# An antibody Fv against a Fusarium DUF4939 protein, side chain by side chain

The surface this antibody covered was mostly helical, with a run of acidic residues flanked by glutamines, threonines and phenylalanines. It belonged to a DUF4939 domain-containing protein from Fusarium. All structures and binding effects here were model predictions, and experiments might show something different.

Target sequence: MMAEVQQLRTTIRNLQAQMNARPAATTNEGSNERDLGEALKPPKPEPFRGQAADVIPFLTRMKAHFRLYKNKLNTPTKKLLYTASLIQGDAKDWFEPILRDFLENDEEAQDQDTQNIFGNWDNFEQVLKDNFGVVNEE

Starting heavy chain (HC) and light chain (LC) variable domains: VH: EVQLVESGGGLVQPGGSLKLSCAASGFMFSDYVINWVRQAPGKGLEWVARIASKGRDSDTYYADSVKDRFTISRDDSKNTAYLQMNNLKTEDTAVYYCARFQRDDNDDSEYWGQGTLVTVSS VL: QTVVTQEPSLTVSPGGTVTLTCGSSTGAFTDRHRVNWVQQKPGQAPRGLIGSTNNRLSGTPARFSGSLLGGKAALTLSGVQPEDEAEYYCLLLLKGGKVFGGGTKLTVL

Predicted starting complex, target first:
């Protein structure tokens, strides 16, 4: 448990560093629009820790954040890698195997849940609601 | 019906270049990884490169034997993947296949093209 | 420099059982590894048989099964038919890349 959690945190930090280093170096990507979040510099969104009452507020905060960084966080994979650092507590125990599958396996070697989550933000939202949401919310 | 059709093979001298195409139909092309696999005459299969789905930023990965010489790309609007092969060597002589493997552990499908022959000879 | 090793050739009688194996130079396979199996008959394009180590692809006869066996991936044919004479490749799915084994030529006599 503790060794796996610390390894996951290290991996997330490395991926976040790779994300932060990426786009400024490429002159041929064509995007030179600055995200509004680069000017506004909002605080990091509050983490999700697994409470059912926090599911919808968390997803709302994440979507608002993505609108502020729509050029930097413009694919499901980039959104989910950013979101991974904000999944903590009991929710981390659920998400860690999915993140490990994503990080350790190439796309075609990943489980269906991993593919669906990292391939489409709406799928992640639905899976989070299904695993942590209020029972009669469906 | 799912189909993958390779084209663009031919005879080229060492140091030359070719661009292969893999035309896809019958599925949502942008959702799938596309692989190139080659087979030298009388030899086994060798994986060459893959390009990830659009949702994974179309990231590329190459076998060490072709790294820095080959470039895989995709045009999702044309349902086509490409393999640009530069600085060709005689050991690159092979039939080149494109393939779509399983998307995930619940996908029961895999498709291969019929291949296109590349001959690198002086 | 991962190398994937298969038996170069195997022979089996019609109706018999044979197991093809696929091993890695970097260590034993575990349930976290994904290995695919591909069949190729002379003059034909390859055909997928098994994905995700043990998942029969559509159109793969039930006599084919994939498994992990003693730290290797295994393709077992039970009740072998003459049309199963072919070359069989395993494909190891690594982070980022993939490696084919050298192939096993299966002869049905």
């Amino acid at each position: 448990m503790m060794a796996e959690v610390q390894q996951l945190r290290t991996t997330i930090r490395n991926l976040q560093a790779q994300m932060n280093a990426r786009p400024a170096a490429t002159t041929n990507e064509g995007s030179n629009e600055r995200d509004l979040g680069e000017a506004l510099k909002p605080p990091k969104p509050e983490p999700f820790r697994g409470q059912a009452a926090d599911v919808i507020p968390f997803l709302t905060r994440m979507k608002a954040h993505f609108r502020l960084y729509k050029n930097k966080l413009n694919t499901p994979t980039k959104k989910l890698l950013y979101t991974a650092s904000l999944i903590q507590g009991d929710a981390k125990d659920w998400f860690e195997p999915i993140l490990r599958d994503f990080l350790e396996n190439d796309e075609e070697a990943q489980d269906q849940d991993t593919q669906n989550i990292f391939g489409n933000w709406d799928n992640f939202e639905q899976v989070l609601k299904d695993n942590f949401g209020v029972v009669n919310e469906e | 019906e799912v189909q993958l059709v390779e084209s663009g093979g031919g005879l080229v001298q060492p140091g030359g270049s070719l661009k292969l195409s893999c035309a896809a139909s019958g599925f949502m092309f942008s959702d799938y990884v596309i692989n190139w696999v080659r087979q030298a005459p009388g030899k086994g299969l060798e994986w060459v490169a893959r390009i990830a789905s659009k949702g994974r930023d179309s990231d590329t990965y190459y076998a060490d034997s072709v790294k820095d010489r080959f470039t895989i790309s995709r045009d999702d609007s044309k349902n086509t993947a490409y393999l640009q092969m530069n600085n060709l060597k005689t050991e690159d002589t092979a039939v080149y296949y494109c393939a779509r493997f399983q998307r995930d552990d619940n996908d029961d499908s895999e498709y291969w093209g019929q291949g296109t022959l590349v001959t690198v000879s002086s | 420099q991962t190398v994937v090793t298969q038996e170069p050739s195997l022979t089996v009688s019609p109706g018999g059982t044979v197991t093809l194996t696929c091993g890695s130079s970097t260590g034993a396979f575990t349930d976290r590894h994904r290995v695919n199996w591909v069949q190729q008959k002379p003059g034909q394009a390859p055909r997928g048989l098994i994905g995700s180590t043990n998942n029969r692809l559509s159109g793969t006869p039930a006599r084919f099964s994939g498994s992990l066996l003693g730290g290797k991936a295994a393709l077992t044919l039970s009740g072998v038919q003459p049309e199963d004479e072919a070359e069989y490749y395993c494909l190891l799915l690594l982070k980022g890349g993939k490696v084919f084994g050298g192939g096993t030529k299966l002869t049905v006599l």

Numbering runs sequentially along each chain. Antibody residues carry an HC or LC label, and all others belong to the target. Each candidate was compared with the baseline, the best design up to that point.

## CDR-H2 and the light chain loops

HC Arg56Ile replaced a CDR-H2 arginine that lay against target Phe102 and Glu107 and hydrogen-bonded to Gln110 and Gln115. Predicted affinity fell. The isoleucine could not be placed reliably, though a short, branched side chain may simply have lacked the reach for this site.

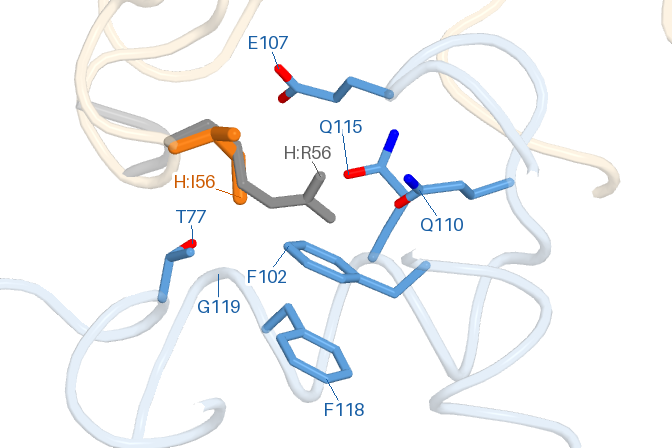
HC Arg56Ile overlaid on the baseline pose, with the old side chain gray, the new one orange and target residues, including Phe102, Glu107 and Gln110, blue. These views use one predicted model apiece and draw its polar contacts as dashes; a bond that most other predictions lack is treated as absent in the text.

LC Gly96Phe added a ring where CDR-L3 had only grazed target Asp106. Computed binding went up, and this became the baseline. The phenylalanine rested on Glu104, Asn105 and Asp106, probably burying surface that glycine had left open.

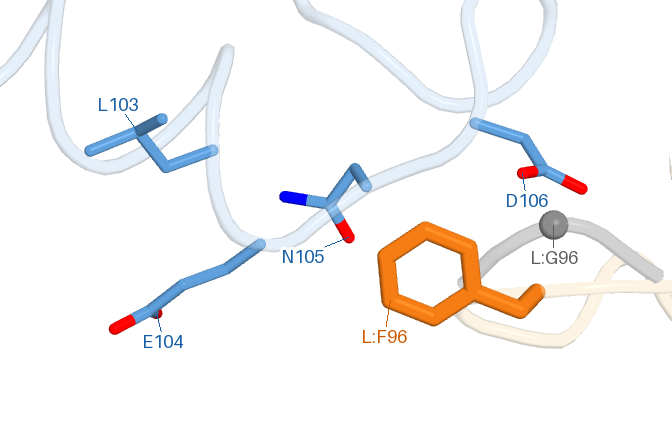
LC Gly96Phe beside target Leu103, Glu104, Asn105 and Asp106.

LC Arg32Gly removed a CDR-L1 side chain that had no stable target contact in this baseline. Predicted affinity was essentially unchanged, and the arginine stayed. Glycine found no partner either, suggesting that little depended on this side chain.

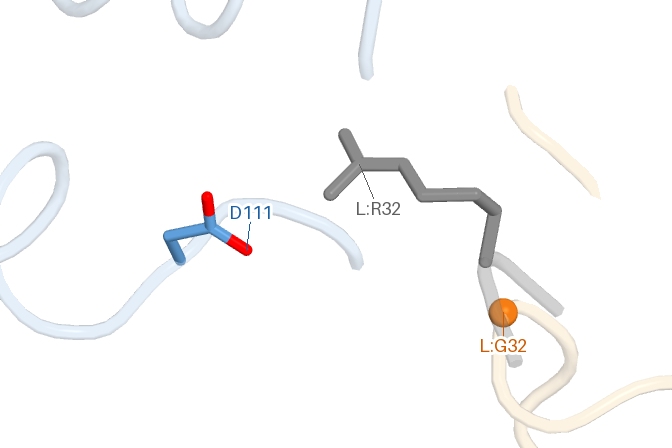
LC Arg32Gly with target Asp111.

HC Arg56Tyr exchanged the arginine that now touched target Phe102, Glu107 and Phe118, with hydrogen bonds to Gln110 and the Phe118 backbone. Predicted affinity rose sharply, and the mutation was carried forward. Tyrosine kept the Gln110 bond and nestled among Thr77, Phe102, Glu107, Gln115, Phe118 and Gly119. A broad ring with a polar tip likely suited this mix of aromatic and polar neighbors.

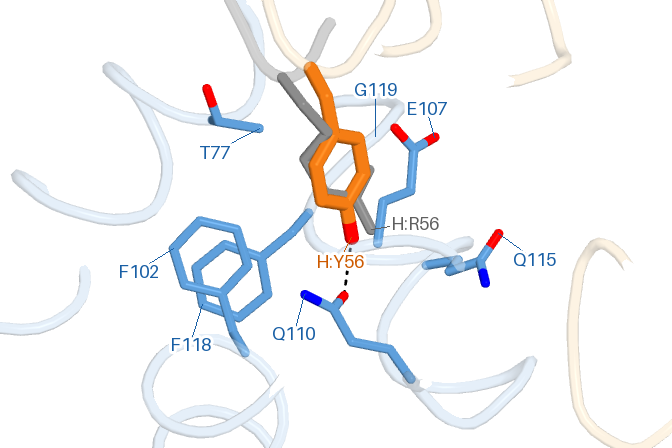
HC Arg56Tyr among target residues including Phe102, Gln110 and Phe118.

Next door, HC Asp57Ile replaced an aspartate hydrogen-bonded to target Thr75 and Thr77. It was predicted to destabilize the complex severely. Isoleucine touched Leu15, Gln18 and Thr77, but nonpolar contact apparently could not substitute for a carboxylate accepting hydrogen bonds.

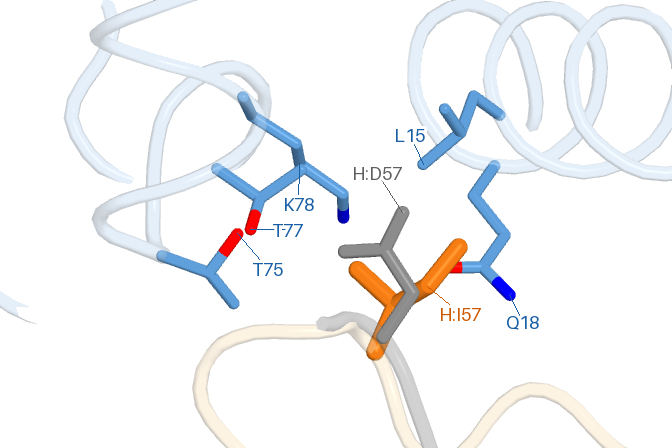
HC Asp57Ile with target Leu15, Gln18, Thr75 and Thr77.

LC Arg32Trp altered an arginine that by now formed a salt bridge with target Glu104. Computed binding went down. Tryptophan leaned on target Arg100, and LC Lys95 lost its hydrogen bond to the Leu103 backbone. Since glycine had been tolerated in an earlier baseline, bulk seemed a likelier cause than the missing charge.

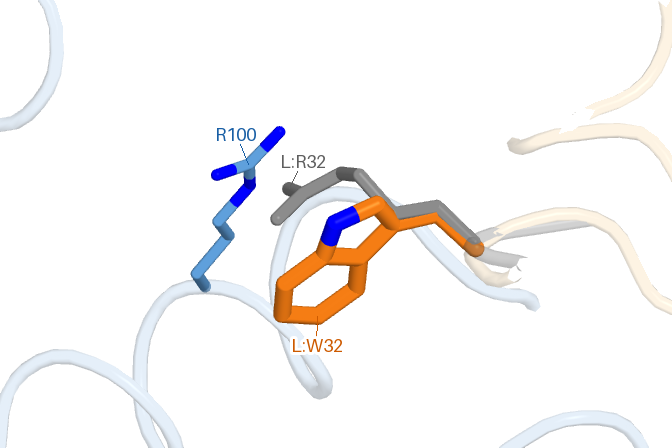
LC Arg32Trp next to target Arg100.

HC Gly55Ala added a methyl group where CDR-H2 had only brushed target Pro76, Thr77, Phe118 and Gly119. The mutation was predicted to improve binding and joined the baseline. Alanine sat against Pro76 and Gly119 while its backbone hydrogen-bonded to Thr77. The methyl probably filled a small gap and may have steadied the loop.

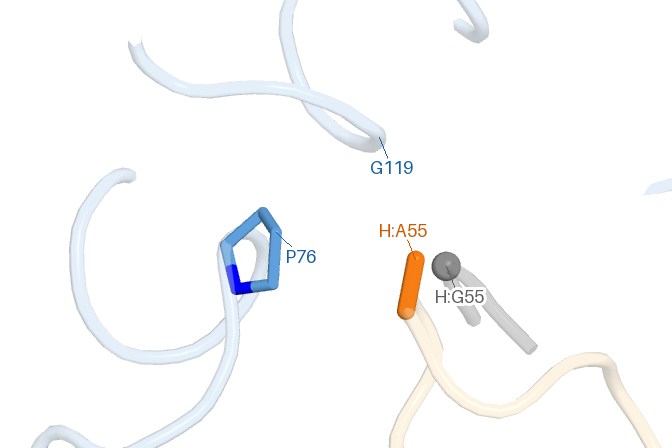
HC Gly55Ala with target Pro76 and Gly119.

## CDR-L3 and CDR-H1 along the acidic stretch

LC Phe96Asp swapped the ring covering target Glu104, Asn105 and Asp106 for a carboxylate. Predicted affinity fell. Aspartate held no lasting contact, plausibly because it was too small to cover the patch and shared its negative charge.

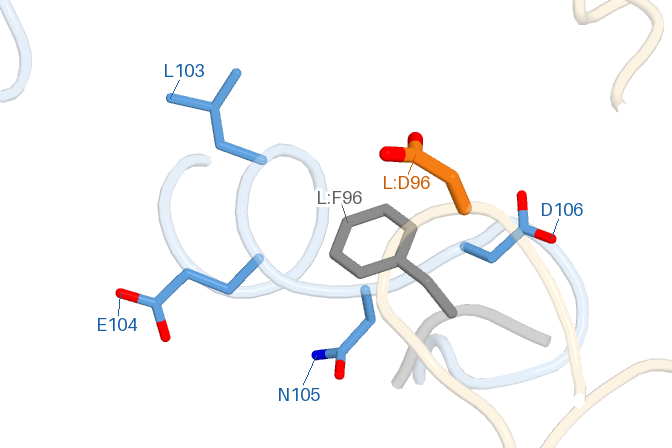
LC Phe96Asp alongside target residues Leu103 through Asp106.

LC Lys95Asp reversed the charge of a residue that touched target Asn105 and shared a backbone-to-backbone hydrogen bond with Asp106. Computed binding held about level, and lysine was retained. Aspartate lost the Asn105 contact but preserved the bond, so the main chain seemed to matter most here.

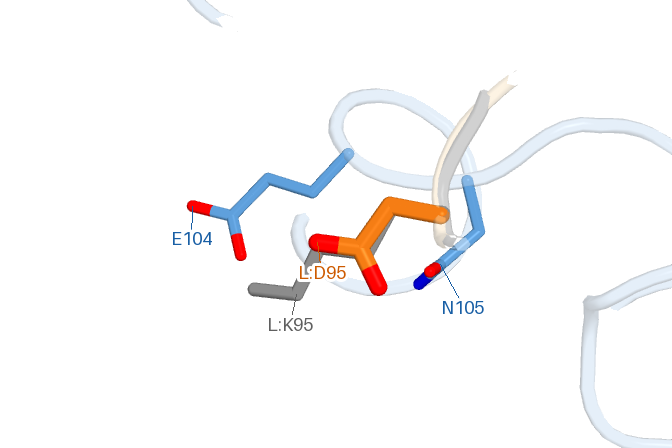
LC Lys95Asp near target Glu104 and Asn105.

LC Gly97Thr put a branched side chain on a residue whose backbone hydrogen-bonded to target Asp106. This was predicted to impair binding. Threonine made no persistent contact, and LC Phe96 slipped off Glu104. The loop may have needed a shape that glycine adopts more easily.

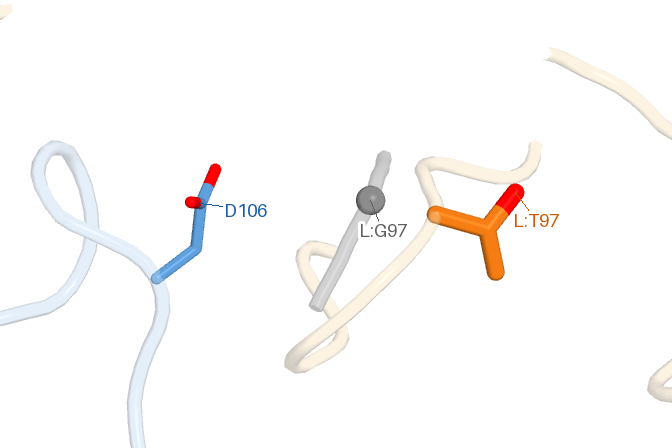
LC Gly97Thr with target Asp106.

LC Phe96Asn put a neutral amide in place of the ring lying across target Glu104, Asn105 and Asp106. Computed binding dropped. Like aspartate, asparagine failed to stay on the target, which pointed to the loss of the ring, more than charge repulsion, as their shared problem.

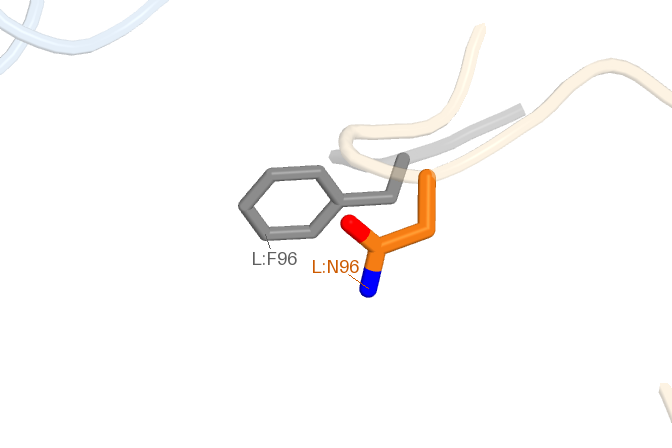
LC Phe96Asn, with no target residue close enough to draw.

In CDR-H1, HC Val33Thr traded a methyl for a hydroxyl on a side chain resting against target Glu107 and Glu108. Predicted affinity fell. Threonine still touched Glu108 and even hydrogen-bonded to Glu107, but that bond may not have repaid the cost of stripping water from the hydroxyl.

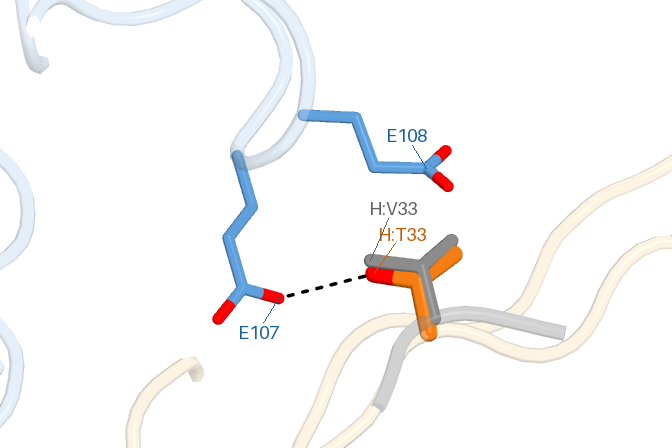
HC Val33Thr beside target Glu107 and Glu108.

LC Gly97Ser placed a small polar side chain where the glycine backbone bonded to target Asp106. The candidate was predicted to destabilize the complex. As with threonine, the bond vanished and LC Phe96 left Glu104, suggesting that even an unbranched side chain disturbed the loop.

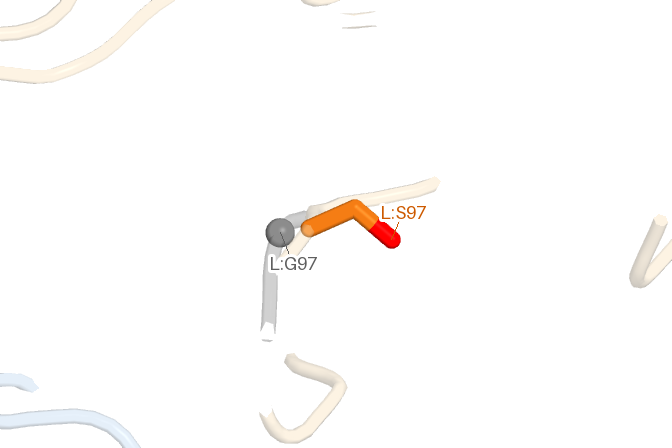
LC Gly97Ser, with no target residue within drawing range.

## The flank of CDR-H2 and CDR-L2

HC Lys54Thr shortened a residue that made only glancing contact with target Thr75. Computed binding went down. Threonine skimmed Thr75 just as lightly, so the direct contacts did not explain the result. An indirect effect was possible, since HC Tyr56 lost touch with Phe118 and LC Phe96 with Asn105.

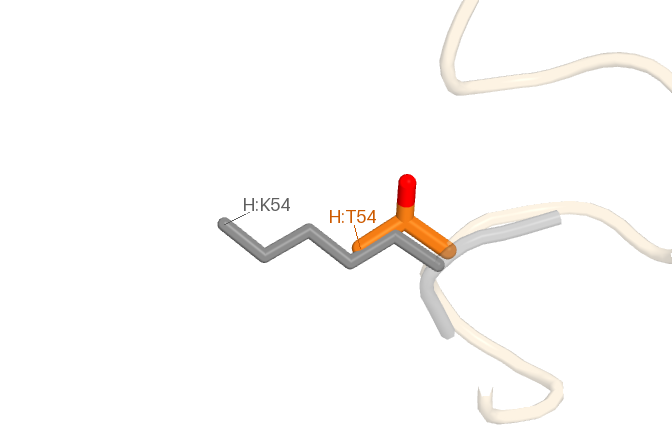
HC Lys54Thr, with no target residue near enough to show.

HC Arg50Ile replaced the arginine that formed a salt bridge with target Asp106. Predicted affinity fell steeply. Isoleucine scarcely reached Asp106 or Glu108, probably leaving the aspartate in the interface without a countercharge.

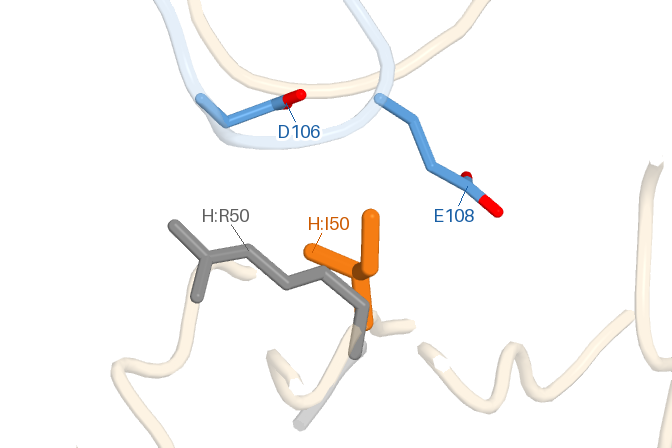
HC Arg50Ile with target Asp106 and Glu108.

LC Thr53Lys put a positive charge at a CDR-L2 position with no regular target contact. Computed binding hardly moved, and the baseline stood. Lysine formed a salt bridge with Asp111, but HC Ala55 lost its contacts with Pro76 and Thr77, and HC Tyr56 left Phe118. The gains and losses may have cancelled out.

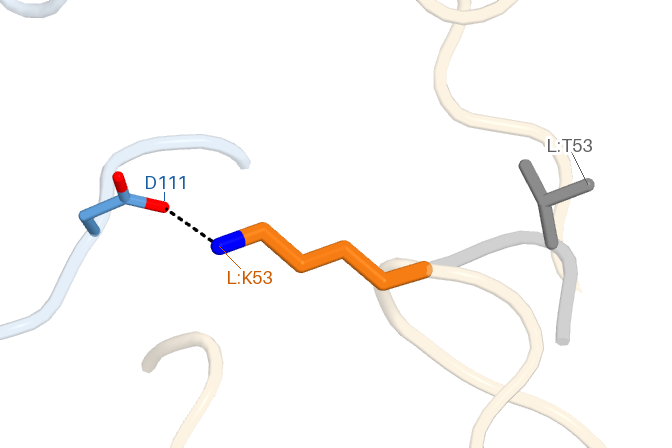
LC Thr53Lys with target Asp111.

## The whole interface

The best design combined HC Gly55Ala + HC Arg56Tyr + LC Gly96Phe. Its predicted affinity was far above that of the starting design, and its interface was modelled with confidence.

Final sequences: VH: EVQLVESGGGLVQPGGSLKLSCAASGFMFSDYVINWVRQAPGKGLEWVARIASKAYDSDTYYADSVKDRFTISRDDSKNTAYLQMNNLKTEDTAVYYCARFQRDDNDDSEYWGQGTLVTVSS VL: QTVVTQEPSLTVSPGGTVTLTCGSSTGAFTDRHRVNWVQQKPGQAPRGLIGSTNNRLSGTPARFSGSLLGGKAALTLSGVQPEDEAEYYCLLLLKFGKVFGGGTKLTVL

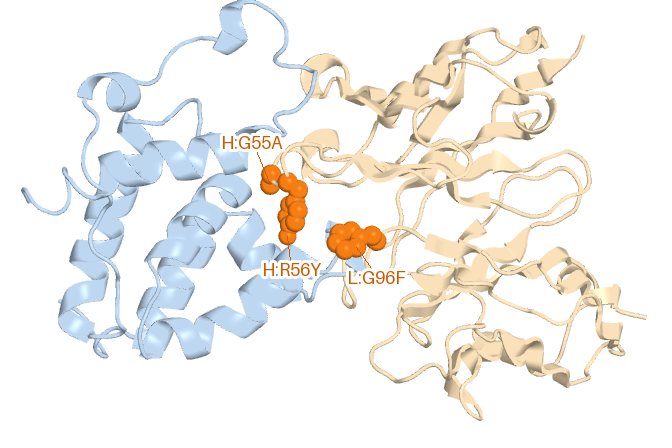
The final complex, with the target pale blue, the antibody pale orange and the side chains of HC Ala55, HC Tyr56 and LC Phe96 as orange spheres.

## What this target wants from a binder

The predictions leaned most heavily on CDR-H2. They favored a positive charge at HC Arg50 opposite target Asp106, a hydrogen-bond acceptor at HC Asp57 beside Thr75, and a polar-tipped aromatic at HC Tyr56 against Phe102, Gln110 and Phe118. Isoleucine was disfavored at all three. Nearby, they preferred the small methyl of HC Ala55 to glycine and, for less clear reasons, HC Lys54 to threonine.

Along the acidic stretch, the predictions favored nonpolar cover from LC Phe96 and HC Val33, with LC Gly97 free to bond through its backbone. Polar contacts that were never varied completed the site, including HC Asn35 and LC Lys98 with Glu108, HC Ser53 with Glu107, and CDR-H3 with Gln112 and Gln115.

LC positions 53 and 95 tolerated the charge changes tried, and LC position 32 tolerated glycine but not tryptophan. The models argued against small polar residues at LC position 96 and added side chains at LC position 97. They also cautioned against counting on every new hydrogen bond or salt bridge: each mutation that raised predicted affinity added close packing against the target.